The target is a putative toxin-antitoxin system toxin component of the PIN family, from Candidatus Curtissbacteria.

Target sequence: MRVILDANIIIGFLLTKGYIISSIFDYWENNRFTLLISNDILDEYRFILDRLIELKMIDKYKANTLLRIINKKAVKINVASKFNASPDRKDNRYLECGKDGKANYLVTRDKGDLLFMKNFKYTKIISASELLEILKGLDYTG

Starting nanobody, numbered sequentially along the chain: QVQLVETGGGLVQPGGSLRLSCTASGFTLSSRMVTWYRQAPGKQRELVAVIVVAFNKSNYTDSVRGRFTISRDNTKNMVYLQMNSLKPEDTAVYYCNVGRRRSWGQGTQVTVSS

Here is the predicted structure of the unmutated complex.
């Protein structure tokens, strides 16, 4: 199962210790899904986390450790597609990675734009809670 | 088109207050990290405050902590910067931005002088 995480999921992991997001990262750590990234997505993660570190909202070592693990473990997609499917240019970077990386899911908290799309090409756009339910369902069937 | 517009600047005496607005059109702020920057004449643009809108969590640089408050209004797709106890050193053009956007808006001028 191939998954893309919106930056707001990464932020949620570092800013909060919520059950849903923490459980998703536990599933990832245990190789229960493949995380996909691109250069643009990784650059977005770095930019956001650097701002939060500068204003002391998150721990620098935890943030840098997470980025290092993502860069080492996640599958990097060489994105060639370009889309204008969302008026938000950041969202298009996720959709491009989803198409070129053959992602099953794009996970986001973006209720205003991305979640209303429900899908793009073969990628389903879902919430963190929906991904967790899918992962739990695979535990019982597999 | 996708746009961020800063408003609410002006001339104010030391100790005064202003409220800046960051208004988004063409996309929603509710899932974004919104950052306020400022640039004084002859100086580099500096980080002032950040809000992670989805979690309503914010923080500030030391020079403005306790005087500035960042807040959100998701129904208006806006973020505010309330600036109290303004000092001459707060004089700058103020900008809001999201994510890795490199194009800056016009900003809004804040001038604190007697």
């Amino acid at each position: 199962m191939r998954v893309i995480l919106d930056a707001n999921i990464i932020i949620g992991f570092l800013l909060t210790k919520g059950y849903i997001i923490s459980s998703i990262f536990d599933y990832w750590e245990n190789n229960r899904f493949t995380l996909l990234i691109s250069n643009d997505i990784l650059d977005e993660y770095r930019f956001i986390l650097d701002r939060l570190i500068e204003l002391k909202m998150i721990d620098k070592y935890k943030a840098n450790t997470l980025l290092r693990i993502i860069n080492k473990k996640a599958v990097k997609i060489n994105v060639a597609s370009k889309f204008n499917a969302s008026p938000d240019r950041k969202d298009n970077r996720y959709l491009e990675c989803g198409k070129d990386g053959k992602a099953n899911y794009l996970v986001t908290r973006d209720k205003g734009d991305l979640l209303f799309m429900k899908n793009f090409k073969y990628t389903k756009i879902i919430s963190a809670s929906e991904l967790l339910e899918i992962l739990k369902g695979l535990d019982y069937t597999g | 088109q996708v746009q961020l517009v800063e408003t609410g600047g002006g001339l104010v005496q030391p100790g005064g207050s202003l409220r800046l607005s960051c208004t988004a059109s063409g996309f929603t702020l509710s899932s974004r990290m919104v950052t306020w920057y400022r640039q004084a004449p002859g100086k580099q643009r500096e980080l002032v405050a950040v809000i992670v809108v989805a979690f309503n969590k914010s923080n500030y640089t030391d020079s403005v902590r306790g005087r500035f408050t960042i807040s959100r209004d998701n129904t208006k797709n806006m973020v505010y910067l309330q600036m109290n106890s303004l000092k001459p050193e707060d004089t700058a053009v103020y900008y809001c931005n999201v994510g890795r956007r490199r194009s800056w808006g016009q900003g809004t001028q804040v001038t604190v002088s007697s």

All structures here are computed, and every statement about binding is a prediction from a modeled interface, not a measurement.

The first round pairs S31R in CDR1 with F55Q in CDR2. The short version: worse predicted binding. The new arginine forms salt bridges with target D6 and D91, but lies near the positive K90, and binder T28 loses its backbone hydrogen bond to target D113. Glutamine gives up the phenyl ring's contacts with target I11, G12 and T16, touching L15 and R109 instead. The added ion pairs apparently fail to repay these losses, and the starting design remains the reference.

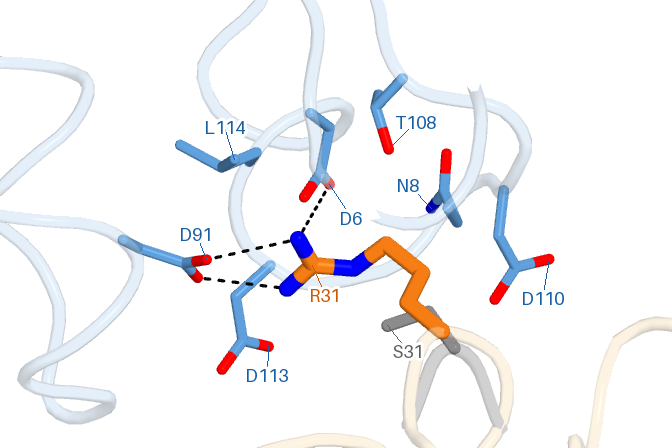
S31R near target D6, D91 and D110, with the old side chain gray, the new one orange and target residues blue. Here and below, any dashes link polar atoms that lie close in one sampled model; some don't hold up in repeat predictions, and the text doesn't count them.

Should F27W in CDR1 be adopted with V52A and K57A in CDR2, the target is predicted to be held far more weakly. In the reference, binder V52 rests against target I11, L15 and L52, K57 lies against L15, and F27 only grazes D88 and D113. The variant cannot be placed reliably, so its contacts are unknown. Trimming side chains from a hydrophobic patch is a plausible cause, though the bulkier tryptophan may contribute.

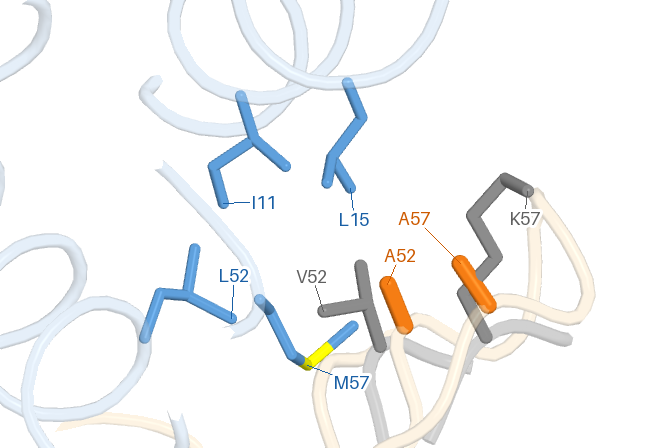
V52A and K57A beside target I11, L15, L52 and M57.

Next come A54S in CDR2 and R100S in CDR3, a predicted improvement on the reference. Serine 100 surrenders the arginine's salt bridges to target D40 and E44 but stays against E44 and F47. Serine 54 just brushes target R109, while framework Y37 gains a hydrogen bond to target R51. Exposed salt bridges often yield little net energy, and the shorter residue may let the binder settle better. Both mutations enter the reference.

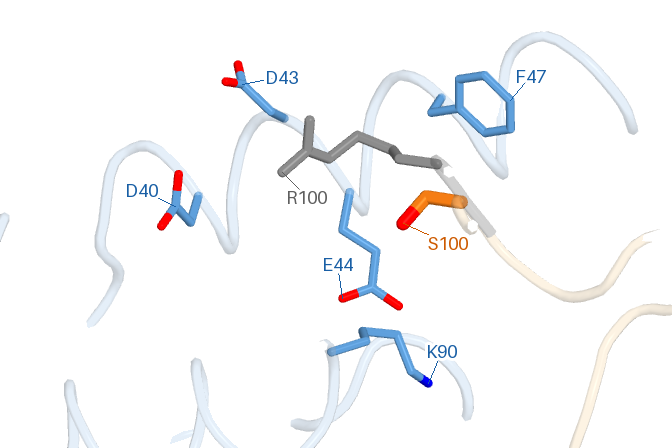
R100S among target D40, D43, E44 and F47.

For T28F in CDR1 with S58T in CDR2, the prediction is much worse binding. Position 28 still meets target G112, and position 58 still only skims M57, so the contacts do not explain the drop. Phenylalanine does lack the hydroxyl with which T28 bonds to target D113 in the starting design.

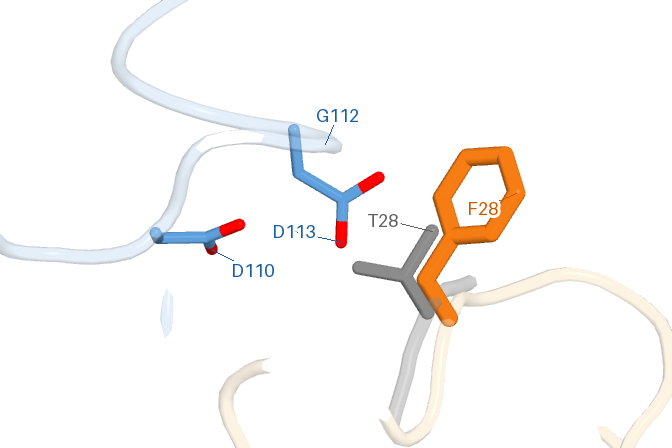
T28F next to target D110, G112 and D113.

With L29F, S31G and F55I, the target is expected to be held about equally tightly. Position 29 in CDR1 makes no lasting contact either way. Glycine 31 trades contact with target D110 for a backbone hydrogen bond to N8, and binder D62 gains a salt bridge to target K56. However, isoleucine 55 keeps only L15 and T16 of the ring's target partners, and binder V52 and K57 leave L15. Gains and losses may cancel; the reference is unchanged.

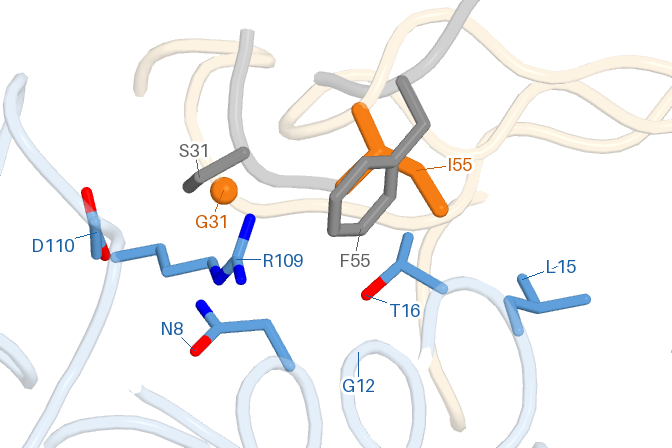
F55I and S31G with target N8, G12, L15, T16, R109 and D110.

The following round, S31W with S100T, is a large predicted regression. Tryptophan keeps contact with target D110 and bonds to N8 through its backbone, while threonine preserves the serine's contacts with E44 and F47. Target I11 passes from binder V52 to F55. These modest shifts hardly account for the loss, though added bulk at either site could strain the fit.

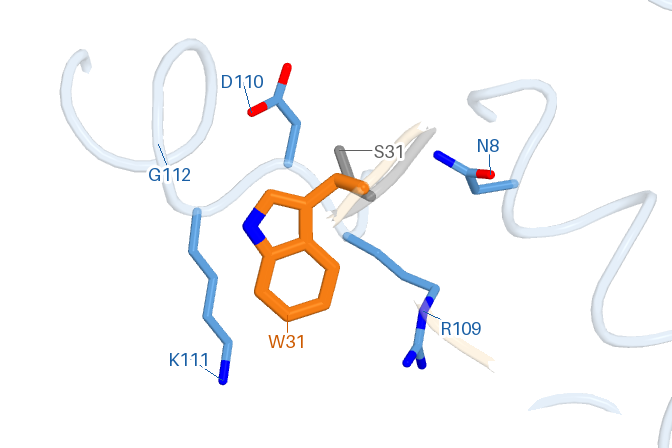
S31W near target N8, R109, D110 and K111.

S31L with S54G, in brief, is predicted to weaken binding. Leucine loses the serine's contact with target D110 and finds no replacement, while position 54 remains marginal to R109. In CDR2, V50 slips off target L52 and V52 off I11. Arginine, tryptophan and leucine at binder position 31 have now all accompanied losses, suggesting that a small residue suits it.

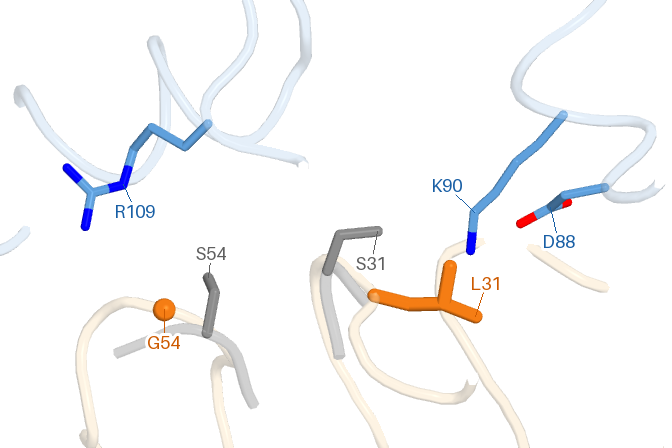
S31L and S54G with target D88, K90 and R109, the old binder overlaid on the new pose.

If S58Y in CDR2 and G99D in CDR3 are adopted, the predicted hold on the target tightens. Where glycine scarcely reached target F47 and I48, aspartate lies against K90 and forms a salt bridge with it. This seems to outweigh the nearby negative charge of target E44 and some lost CDR2 contact with L52 and L15. Tyrosine 58 stays peripheral to target M57, making aspartate the likelier contributor, although neither is tested alone. Both are carried forward.

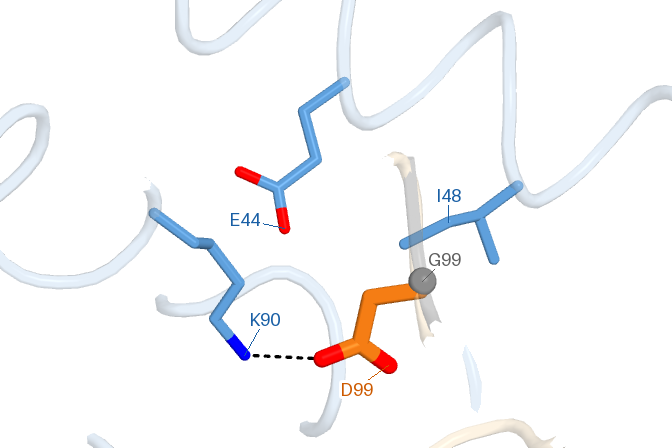
G99D among target E44, I48 and K90.

Y58M with S100W registers as a predicted step back. Methionine is as peripheral as tyrosine was. Tryptophan leaves target E44 and spreads across F47, R51 and L55, while binder M33 and Y37 both lose their hold on R51. The large ring appears to gain its contacts at its neighbors' expense.

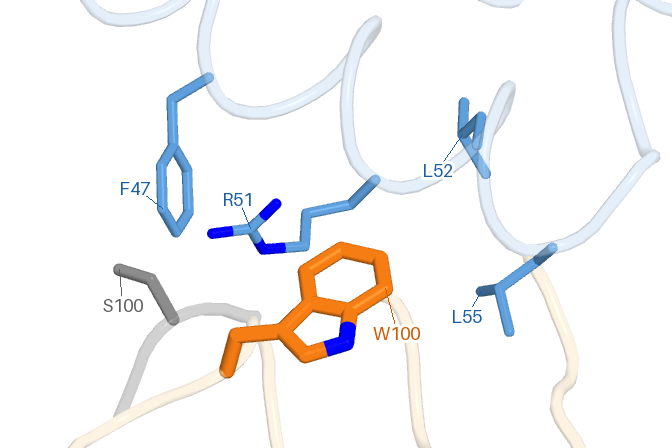
S100W with target F47, R51, L52 and L55, the old binder overlaid on the new pose.

The outlook for D99Y with R102I, both in CDR3, is weaker predicted binding. Tyrosine gives up the salt bridge to target K90 and lies against E44 and F47, which binder S100 no longer touches. Isoleucine loses the arginine's contact with F47. The result is consistent with a useful charge at position 99, though the two mutations cannot be separated.

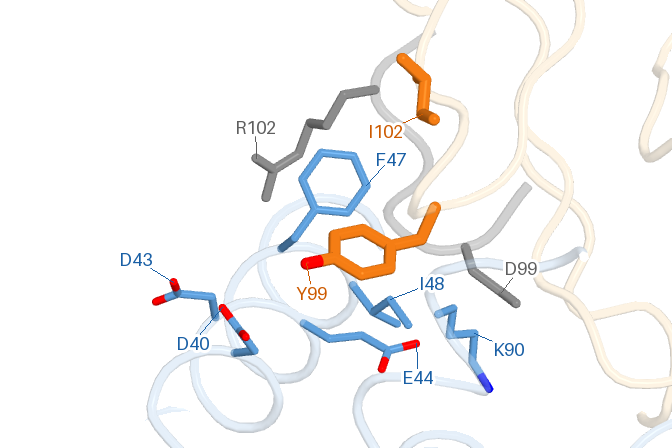
D99Y and R102I near target E44, F47, I48 and K90.

Should S100W be paired with R102Y, the modeled grip becomes far weaker. Tryptophan covers target F47, I48, R51, L52 and L55, and tyrosine exchanges F47 for a hydrogen bond to D88. Binder M33 again loses target R51, and R32 loses its salt bridge to D91. Even broad hydrophobic contact seems a poor bargain when it disturbs existing pairings.

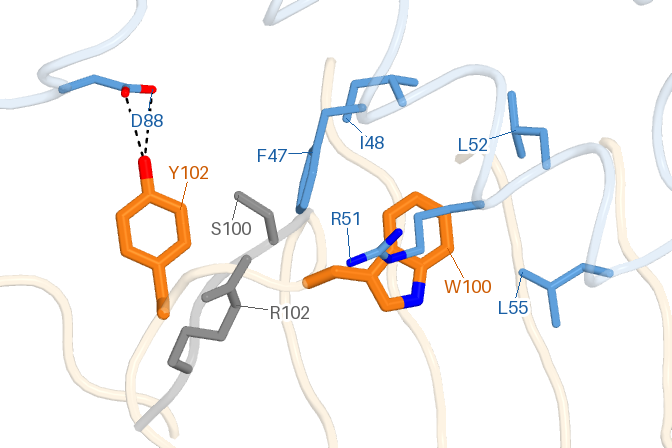
S100W and R102Y with target F47, I48, R51, L52, L55 and D88, the old binder overlaid on the new pose.

F27L with R102G is predicted to fall below the reference. Leucine reaches target D88, whereas phenylalanine only grazed D113, but glycine abandons F47. Binder S100 also loses target E44, and V2 loses P87. Every replacement of R102 has removed its contact with F47 and accompanied a loss, so the arginine may help seat CDR3.

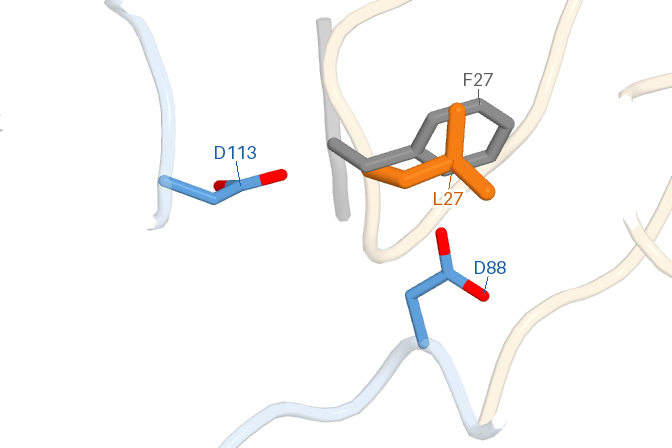
F27L beside target D88 and D113.

For G26K, S30N and S31G, all in CDR1, the short answer is better predicted binding. Glycine again makes a backbone hydrogen bond to target N8, and this time asparagine 30 takes over the contact with D110. Lysine 26 only skirts target P87 and D113. Binder F27 now settles against target D88 and D113, and framework Q3 bonds to the P87 backbone, although R32 loses a salt bridge to D110. The loop seems to fit better as a whole, and all three mutations join the reference.

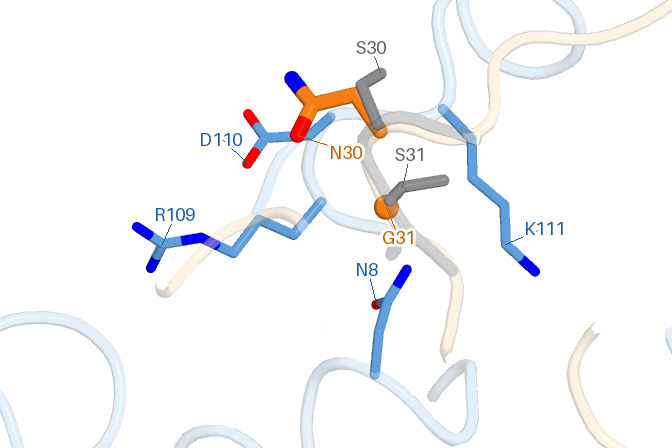
S31G and S30N with target N8, R109, D110 and K111.

With R32L in CDR1 and F55Y in CDR2, the target is expected to be held far less firmly. Arginine bridges the acidic target residues D88, D91 and D113, whereas leucine has no charge to offer and hardly reaches the surface. Tyrosine adds hydrogen bonds to target N8 but leaves L15. Losing the charge network is the more plausible cause, and binder T28 also drops a hydrogen bond to D113.

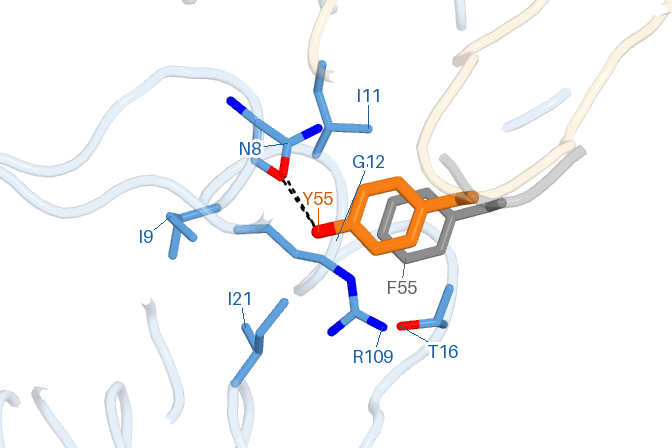
F55Y among target N8, I11, G12, T16 and R109.

F27S with N30Y is a predicted regression. Serine replaces the ring's contacts with a hydrogen bond to target D113, and tyrosine at position 30 shifts from D110 to K111. Binder V2 gains contacts with target P87 and D88, but T28 loses its bonds to D113 and Q3 its bond to P87. The phenyl ring may help hold CDR1 in register.

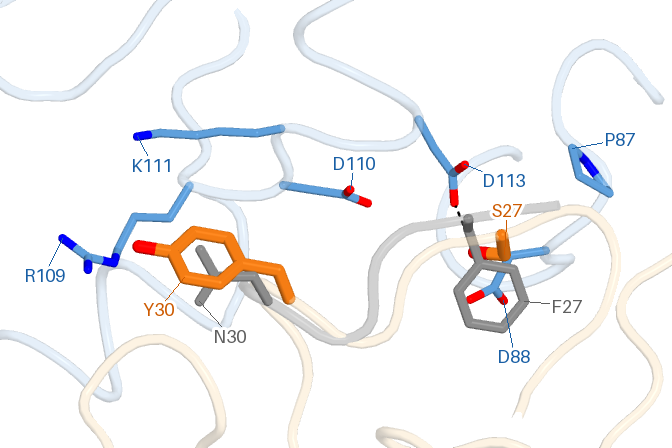
F27S and N30Y with target P87, D88, D110, K111 and D113.

K26R, R32K and R101A together come out with worse predicted binding. Arginine 26 reaches target P87. Lysine 32 keeps salt bridges to target D88 and D91 but swaps D113 for D110, and alanine 101 in CDR3 forfeits a salt bridge to D88. Binder F27 and T28 also loosen from D113. Charge alone may not replace arginine's broad guanidinium group, though R101A could equally explain the loss.

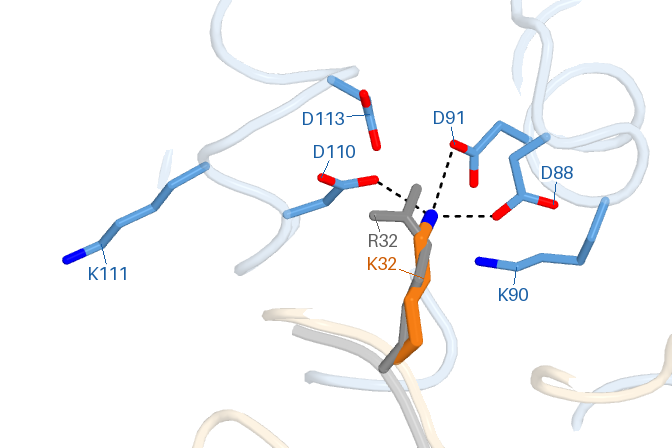
R32K among target D88, K90, D91, D110 and D113.

The best design overall carries G26K, S30N, S31G, A54S, S58Y, G99D and R100S. It has a confidently modeled interface and is predicted to bind far better than the start.

Final sequence: QVQLVETGGGLVQPGGSLRLSCTASKFTLNGRMVTWYRQAPGKQRELVAVIVVSFNKYNYTDSVRGRFTISRDNTKNMVYLQMNSLKPEDTAVYYCNVDSRRSWGQGTQVTVSS

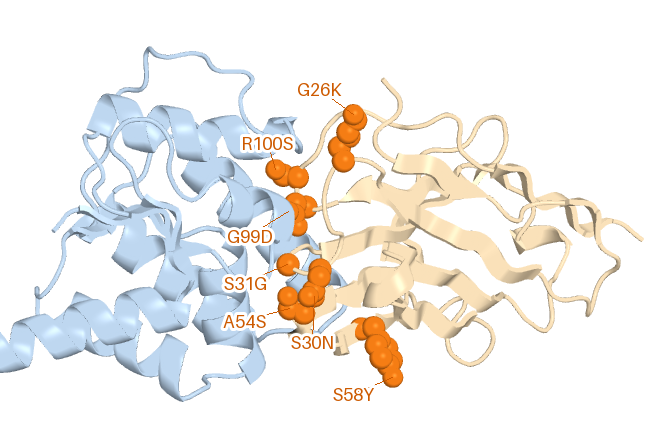
The final complex, with the target pale blue, the binder pale orange and side chains that differ from the start as orange spheres.

The predictions favor a binder that covers the target's hydrophobic helices and matches the charges on its loops. Binder M33, L47, V50, V52 and F55 supply nonpolar surface for target I11, L15, I48, L52 and L55, with Y37 hydrogen bonding to R51. Arginines at binder 32 and 101 answer the acidic cluster around target D88, while aspartate at 99 pairs with K90 and K111. In CDR1, the favored arrangement is phenylalanine at 27, threonine at 28 bonding to target D113, asparagine at 30 against D110, and glycine at 31 offering its backbone to N8. Serine suits binder position 100, and R102 appears worth keeping.

Because mutations were always tested in groups, these preferences are inferences. The predictions argue against bulky residues at binder 28, 31 and 100, trimming the CDR2 side chains that cover target I11 and L15, and removing the paired charges, even in exchange for new contacts elsewhere.